The target is a nitrogen regulatory protein from Clostridia.

Target sequence: MKKLEIITRPEKLDIVKRILAKNEYSGMTVTAAMGCGHQKGVLKEFEQLNLDINLLPKIQIMTVVMDEDAEDIIQELQQQLSTGAVGDGKIFVSDVMDVIRIRTGERGEKTL

Starting antibody Fv, with each chain numbered sequentially: VH: DVQLQESGPSLVKPSQTLSLTCSVTGDLVKKRRWSWIRKFPGNRLEYMGFVNKRGQSDYNPSLKSRISITRDTSKNQYYLDLNSVTTEDTATYYCANLTKNYWGQGTLVTVSA VL: DIVLTQSPATLSVTPGNSVSLSCRASQSIIHILHWYQQKSHESPRLLIKYAKLLQSGIPSRFSGSGSGTDFTLSINSVETEDFGMYFCQQGFGQLDTFGGGTKLEIK

Here is the predicted structure of the unmutated complex.
Amino acid sequence: MKKLEIITRPEKLDIVKRILAKNEYSGMTVTAAMGCGHQKGVLKEFEQLNLDINLLPKIQIMTVVMDEDAEDIIQELQQQLSTGAVGDGKIFVSDVMDVIRIRTGERGEKTL
Amino acid sequence: DVQLQESGPSLVKPSQTLSLTCSVTGDLVKKRRWSWIRKFPGNRLEYMGFVNKRGQSDYNPSLKSRISITRDTSKNQYYLDLNSVTTEDTATYYCANLTKNYWGQGTLVTVSA
Amino acid sequence: DIVLTQSPATLSVTPGNSVSLSCRASQSIIHILHWYQQKSHESPRLLIKYAKLLQSGIPSRFSGSGSGTDFTLSINSVETEDFGMYFCQQGFGQLDTFGGGTKLEIK
Repeated sequence: MKKLEIITRPEKLDIVKRILAKNEYSGMTVTAAMGCGHQKGVLKEFEQLNLDINLLPKIQIMTVVMDEDAEDIIQELQQQLSTGAVGDGKIFVSDVMDVIRIRTGERGEKTL
Repeated sequence: DVQLQESGPSLVKPSQTLSLTCSVTGDLVKKRRWSWIRKFPGNRLEYMGFVNKRGQSDYNPSLKSRISITRDTSKNQYYLDLNSVTTEDTATYYCANLTKNYWGQGTLVTVSA
Repeated sequence: DIVLTQSPATLSVTPGNSVSLSCRASQSIIHILHWYQQKSHESPRLLIKYAKLLQSGIPSRFSGSGSGTDFTLSINSVETEDFGMYFCQQGFGQLDTFGGGTKLEIK
């Protein structure tokens, strides 16, 4: 199983939800965030004013998918979230050893 | 390699129920959304509906009063039942998973007296 | 339901010429539109996902564009193997839908 942590622009939530739903993944956690990265070049005019505008609104979406689906989902997300501009965000991918449904104690892929 | 294979009668009389089976090999019916699509003699495609990984179904509104899509995860199959057929239901019927781009070969069903 | 309207219904073209096929959605589907080719006695063949993502094994003369409600499939320098039916399909709604199709035929 793979955990996908998708950091993207807030307006991209709908397309992320659609991609996951079509692959039969409806479980996700969405967190509001402020992000800073290599965006400083886009904000050069504000550096002269000493404003802290390097933090921009982002969302973080966390979900867990099966290994056989992960690469296809990642490719779809990368293509559909990309604008080509700085600030497009990142997808972090990590292995998940197990998932436990708190309500029932069920484990593994059947919880997804 | 995933294979979808439609099976069932090639001829159904008007007012009867059209029943088709899709047999899936190489993937698990319980894990995915599976659909039925039909192609009419005029080459028009119609999406009929699906059954999802939780066994829940939803249908094209034009068919909702007479269609049922179900599954049997122990046989790795899913089914189409279309009630009260007319000659306008003559079509090639496909089982498919559109997300994974899996398609059966299609089966022609003719509705005729 | 989301209605997809394809135009023209039929395109007659001489091989070597370029064509564009139109698909319009009754409401915004963002860019969740896919293009299929179907030849006689074959299952539909996926050409393009998400308006513009060319699928593996599909010739580069095929391209897609558009977003929102208006979408286009372009075929640069049509070849004889390209003749057949073309369908758009939306994946935005709870239920998928197909367009009425465009028949591409030799002039």

All structures and effects on binding described here are computed predictions, not measurements.

## Variant 1

Heavy Gln56 to Ile is paired with light Ile32 to His, and the predicted effect is strongly negative. In the starting design, heavy Gln56 in CDR-H2 has no lasting contact, whereas light Ile32 in CDR-L1 rests against target Ile15 and Arg18. Losing this nonpolar contact may matter, but the variant cannot be placed reliably on the target.

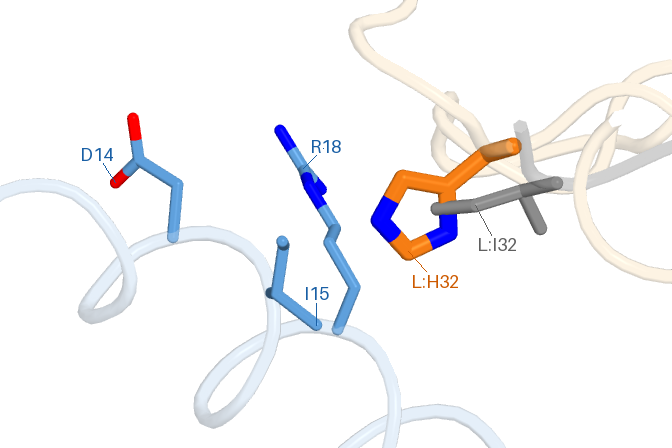
Light Ile32 to His beside target Asp14, Ile15 and Arg18, with the old side chain gray, the new one orange and the target blue. These views use one predicted model apiece and draw its polar contacts as dashes; only those that persist from model to model count as bonds in the text.

## Variant 2

With heavy Leu28 to Ser and heavy Thr99 to Ile, predicted affinity decreases sharply. Heavy Thr99 in CDR-H3 lies against target Lys22 and Asn23 and hydrogen-bonds to the Lys22 backbone, which an isoleucine side chain cannot do. Heavy Leu28 makes no stable contact but might support CDR-H1. No dependable complex emerges to distinguish these explanations.

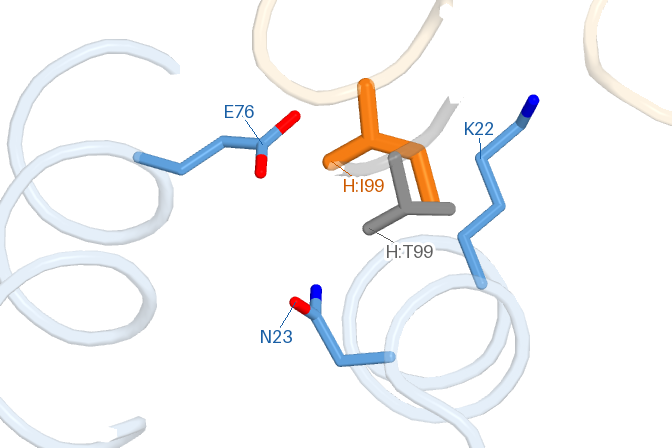
Heavy Thr99 to Ile near target Lys22, Asn23 and Glu76.

## Variant 3

Heavy Arg32 to Leu and light Gly91 to Ala give a much poorer predicted binder. Leucine cannot keep the salt bridges from heavy Arg32 in CDR-H1 to target Glu68 and Asp69. Alanine adds a methyl group where the CDR-L3 backbone bonds to target Lys22. The lost charge is a plausible cause, although the binding geometry is uncertain.

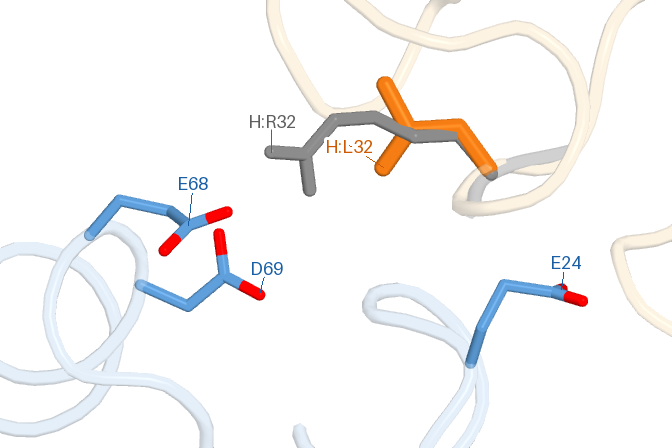
Heavy Arg32 to Leu, superimposed on the earlier pose, with target Glu24, Glu68 and Asp69.

## Variant 4

Light His31 to Arg is combined with light Phe92 to Trp, and predicted affinity increases. In CDR-L1, histidine contacts target Gln80, while arginine reaches the backbone of target Gln79 and Ser82 and bonds to Gln80 through its own main chain. In CDR-L3, tryptophan loses a backbone bond to target Arg18, but its larger ring covers both Ile15 and Arg18.

The antibody also shifts, bringing heavy Asn52 and Arg54 to target Glu24 and separating heavy Arg32 from its salt bridge with target Glu68. Neither mutation can be credited alone, and both enter the working design.

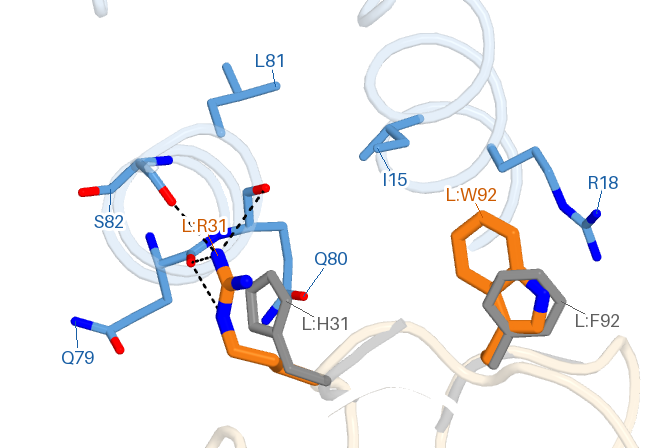
Light His31 to Arg and Phe92 to Trp, with the old binder overlaid on the new pose, near target Ile15, Arg18, Gln79, Gln80 and Ser82.

## Variant 5

The variant carrying heavy Arg33 to Tyr and light Ile30 to Met comes out far behind in the prediction. In the working design, heavy Arg33 in CDR-H1 pairs with target Glu24 and bonds to the Lys22 backbone, while light Ile30 in CDR-L1 sits against target Ile15 and Gln80. The mutations alter charge at one site and shape at the other, but without a reliable pose the cause remains open.

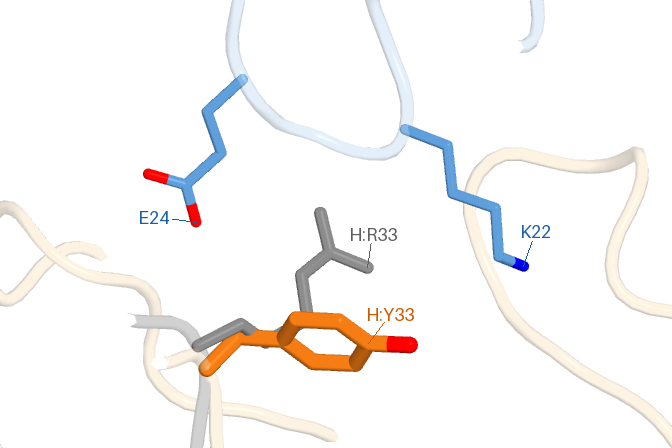
Heavy Arg33 to Tyr beside target Lys22 and Glu24.

## Variant 6

For heavy Lys31 to Gly with light Trp92 to Tyr, the predicted effect is strongly negative. Glycine removes a CDR-H1 salt bridge to target Glu68. Tyrosine stays against target Arg18 and adds hydrogen bonds to it and to Asp14, but no longer covers Ile15. The new polar contacts apparently fail to offset the lost charge pair, the lost hydrophobic contact, or both.

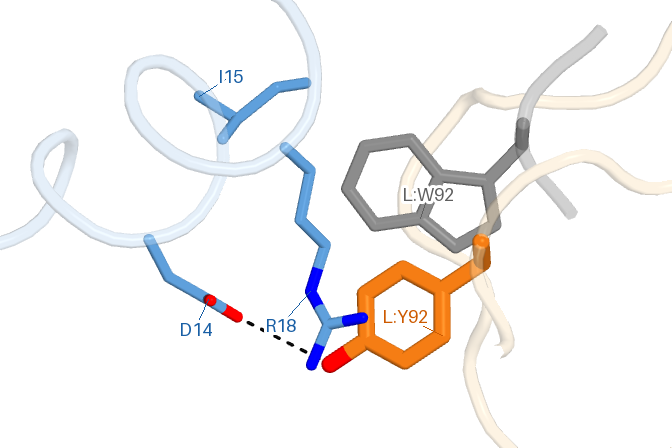
Light Trp92 to Tyr with target Asp14, Ile15 and Arg18.

## Variant 7

Heavy Arg33 to Thr and heavy Lys100 to Phe make a far poorer predicted binder. Both remove a positive charge facing an acid: heavy Arg33 pairs with target Glu24, and heavy Lys100 in CDR-H3 with target Asp72. A phenyl ring seems ill suited to this acidic surface, though the model offers no trustworthy arrangement in which to check this.

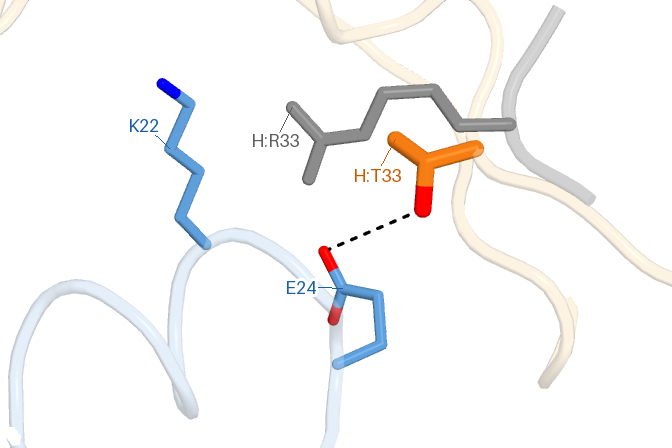
Heavy Arg33 to Thr near target Lys22 and Glu24.

## Variant 8

The variant carrying heavy Lys53 to Thr and heavy Thr99 to Lys comes out ahead in the prediction. In CDR-H2, threonine gives up contacts with target Tyr25 and Asp69 and hydrogen-bonds to Glu24. In CDR-H3, lysine exchanges a contact with target Asp72 for one with Lys22 and a salt bridge to Glu76. Reaching this acid with a long, positive side chain may explain the gain, although it is not tested separately. Both mutations are carried forward.

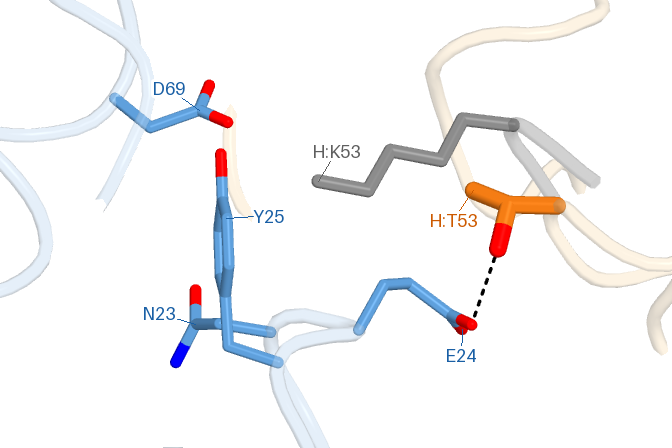
Heavy Lys53 to Thr among target Asn23, Glu24, Tyr25 and Asp69.

## Variant 9

With heavy Lys31 to Arg and light Tyr50 to Phe, predicted affinity is essentially unchanged. Arginine, like lysine, touches target Met66 and pairs with Glu68 and Glu109. In CDR-L2, phenylalanine lies along target Gln75, Glu76 and Gln79 just as tyrosine does, suggesting that the hydroxyl contributes little. Neither mutation is kept.

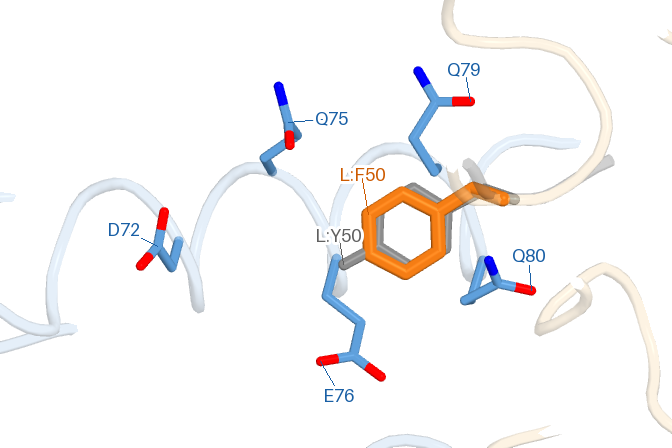
Light Tyr50 to Phe beside target Gln75, Glu76 and Gln79.

## Variant 10

Heavy Thr53 to Lys, a reversion, is paired with light Ile32 to Asn, and the predicted effect is positive. Heavy Lys53 regains its hydrogen bond to target Tyr25 and salt bridge to Asp69, while heavy Asn52 and Arg54 return to target Glu24. Light Ile32 by now only leans on target Gln80, whereas asparagine hydrogen-bonds to Glu76 and, through its backbone, to Gln80. A small amide plausibly suits these polar surroundings. Both mutations join the working design, with their separate shares unknown.

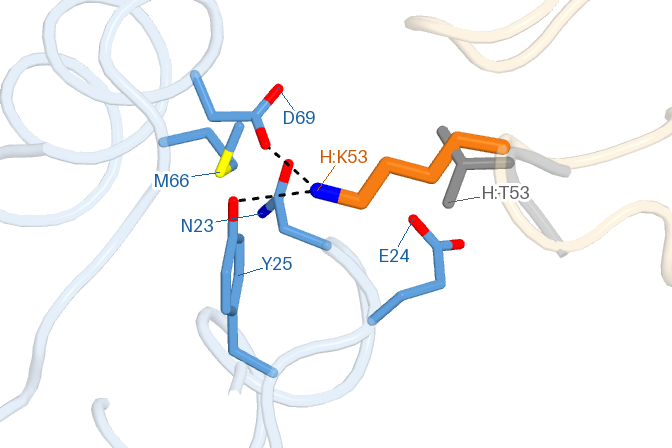
Heavy Thr53 to Lys, with the old binder overlaid on the new pose, near target Glu24, Tyr25 and Asp69.

## Variant 11

Heavy Arg33 to Ala and light Gly91 to Asp yield a poorer predicted binder. Alanine forfeits the bonds to target Lys22 and Glu24, although CDR-H2 gains hydrogen bonds to Glu24. Aspartate keeps the backbone bond to target Lys22 but places a negative charge near Glu76. Light Arg31 and Asn32 also lose their backbone bonds to target Gln80, so repulsion and a loosened CDR-L1 may both contribute.

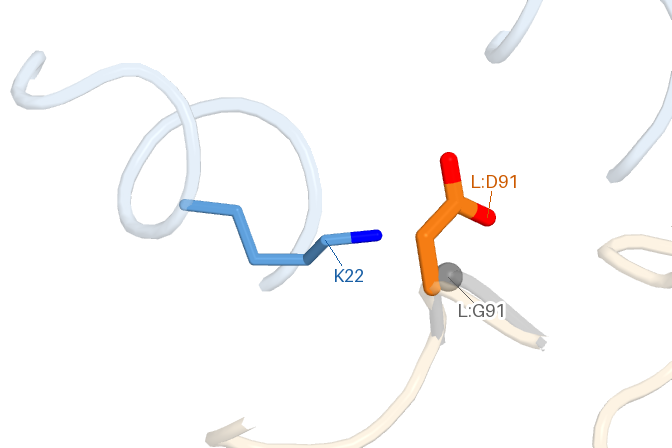
Light Gly91 to Asp next to target Lys22.

## Variant 12

For heavy Lys30 to Ser with heavy Lys31 to Arg, the predicted effect is neutral. Neither residue at heavy position 30 engages the target consistently. Heavy Lys31 now only grazes target Glu68, while arginine forms salt bridges with Glu68 and Glu109. These bring no evident benefit, perhaps because water competes for the charges, and the working design stands.

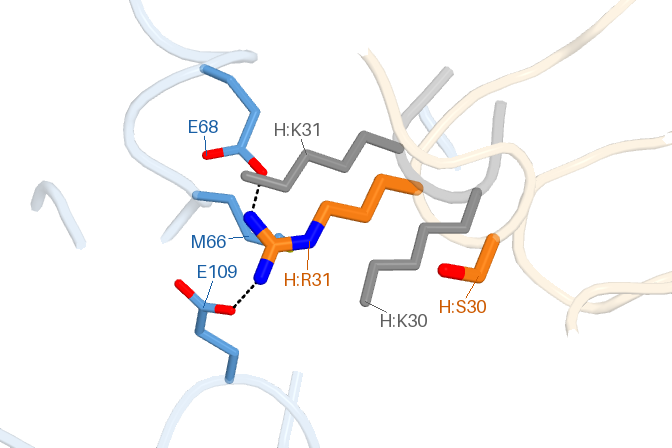
Heavy Lys31 to Arg and Lys30 to Ser with target Met66, Glu68 and Glu109.

## Variant 13

Heavy Lys31 to Arg, this time with heavy Arg54 to Lys, comes out about level in the prediction. The new arginine again pairs with target Glu68. In CDR-H2, lysine preserves the contacts with target Glu24 but loses the bond to the Leu112 backbone, which therefore appears dispensable. Neither exchange is adopted.

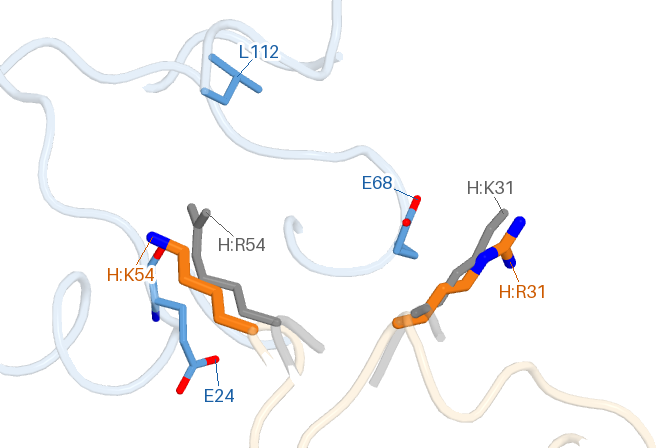
Heavy Arg54 to Lys and Lys31 to Arg near target Glu24, Glu68 and Leu112.

## Variant 14

With heavy Arg32 to Tyr and light Trp92 to Gln, predicted affinity decreases. Tyrosine rests on target Glu68 without the arginine's hydrogen bond to its backbone. Light Trp92 spans target Ile15, Arg18, Ile19 and Gln80, whereas glutamine offers only a hydrogen bond to Gln80. Uncovering this partly hydrophobic patch is a likely cost.

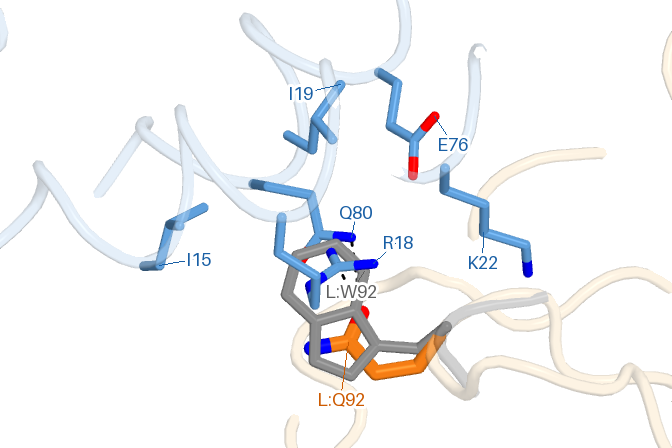
Light Trp92 to Gln among target Ile15, Arg18, Ile19 and Gln80.

## Variant 15

Heavy Arg54 to Ile accompanies light Ile30 to Asn, and the predicted effect is negative. Isoleucine loses the arginine's hold on target Glu24 and Leu112. Asparagine hydrogen-bonds to target Gln80 but leaves Ile15, and light Ile29, Arg31 and Asn32 lose their backbone bonds to that glutamine. Light Ile30 may thus help to position its whole loop.

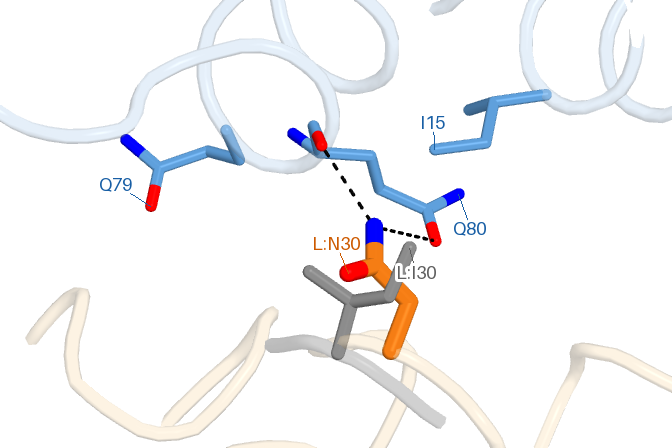
Light Ile30 to Asn beside target Ile15, Gln79 and Gln80.

## Variant 16

Light Ile30 to Tyr and light Tyr50 to Lys produce a much poorer predicted binder. The new tyrosine touches target Ile15 but not Gln80, which also loses its bond to light Ile29. Lysine forms a salt bridge with target Glu76 in place of the ring's broad contact with Gln75, Glu76 and Gln79. Complementary charge seems unable to compensate for the lost fit.

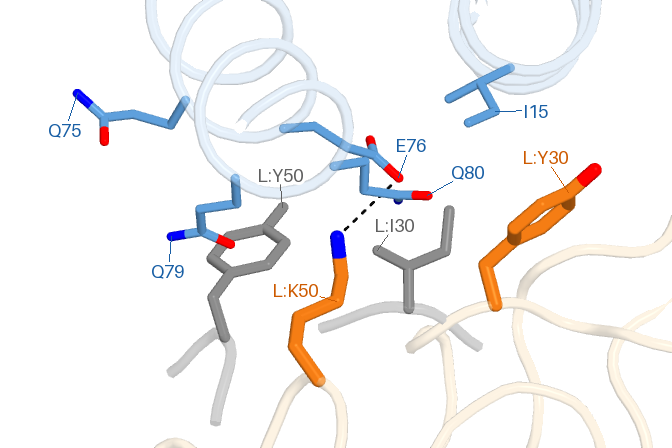
Light Tyr50 to Lys and Ile30 to Tyr with target Ile15, Gln75, Glu76, Gln79 and Gln80.

## Variant 17

With heavy Arg33 to Glu and light Gly91 to Glu, predicted affinity hardly changes. Heavy Glu33 replaces a salt bridge to target Glu24 with a like charge, while light Glu91 retains the backbone bond to target Lys22. New CDR-H2 hydrogen bonds to target Glu24 may compensate, but they also appear in variant 11, so the contacts explain this tolerance only partly. One difference is that CDR-L1 here keeps its bonds to target Gln80. The working design is retained.

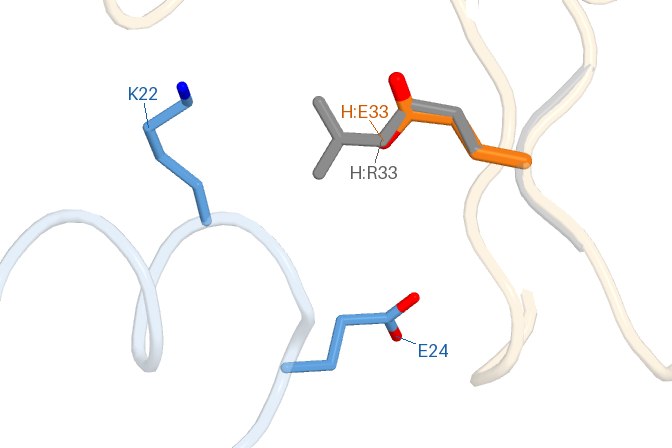
Heavy Arg33 to Glu beside target Lys22 and Glu24.

## Variant 18

The variant carrying heavy Lys31 to Thr and light Ile30 to Phe comes out far behind in the prediction. Heavy position 31 makes only marginal contact before and after. Phenylalanine keeps target Ile15 but loses Gln80, as do the backbones of light Ile29 and Asn32, and light Trp92 parts from target Ile19. The bulky ring probably disturbs the seating of its neighbors.

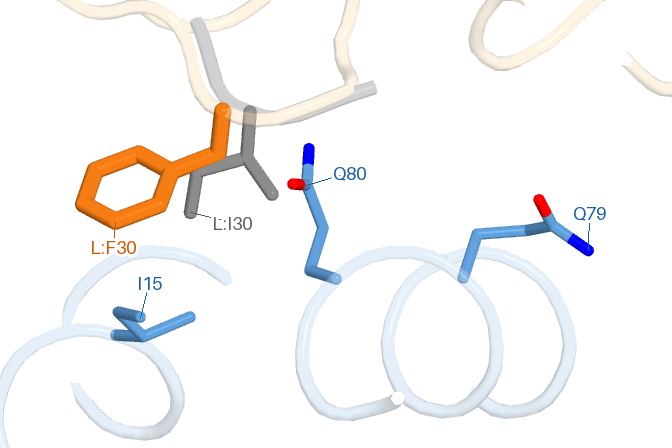
Light Ile30 to Phe near target Ile15, Gln79 and Gln80.

## The final design and what the target favors

Variant 10 is the best design overall and a far better predicted binder than the start. Its net mutations are heavy Thr99 to Lys, light His31 to Arg, light Ile32 to Asn and light Phe92 to Trp.

Final sequence: VH: DVQLQESGPSLVKPSQTLSLTCSVTGDLVKKRRWSWIRKFPGNRLEYMGFVNKRGQSDYNPSLKSRISITRDTSKNQYYLDLNSVTTEDTATYYCANLKKNYWGQGTLVTVSA VL: DIVLTQSPATLSVTPGNSVSLSCRASQSIIRNLHWYQQKSHESPRLLIKYAKLLQSGIPSRFSGSGSGTDFTLSINSVETEDFGMYFCQQGWGQLDTFGGGTKLEIK

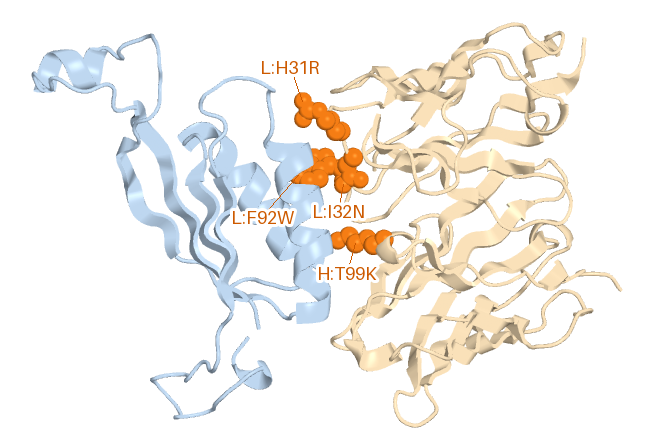
The final complex, with the target pale blue, the binder pale orange and side chains that differ from the start as orange spheres.

Because mutations come in pairs, preferences at single positions are inferred. On the light chain, the predictions favor a large aromatic, Trp92, over target Ile15, Arg18 and Ile19, and a compact, branched hydrophobe, Ile30, against target Ile15 and Gln80. They also favor hydrogen bonding from light Arg31 and Asn32 to the target between Glu76 and Ser82, and a ring, Tyr or Phe, at light position 50.

On the heavy chain, the predictions favor long, positive side chains facing the target's acids: Lys53 toward Asp69, Lys99 toward Glu76, Lys100 toward Asp72, and Arg or Lys at position 54 beside Glu24. Heavy Arg32 is best retained, and heavy position 31 accepts Lys or Arg. Positive charge at heavy position 33 is not indispensable, since one combination tolerates its reversal.

The predictions disfavor replacing light Ile30, shrinking light Trp92, and putting hydrophobic residues in place of the basic ones that face the acidic patch. They also give little reward to a new salt bridge or hydrogen bond when it costs close light-chain packing or the backbone bonds between CDR-L1 and target Gln80.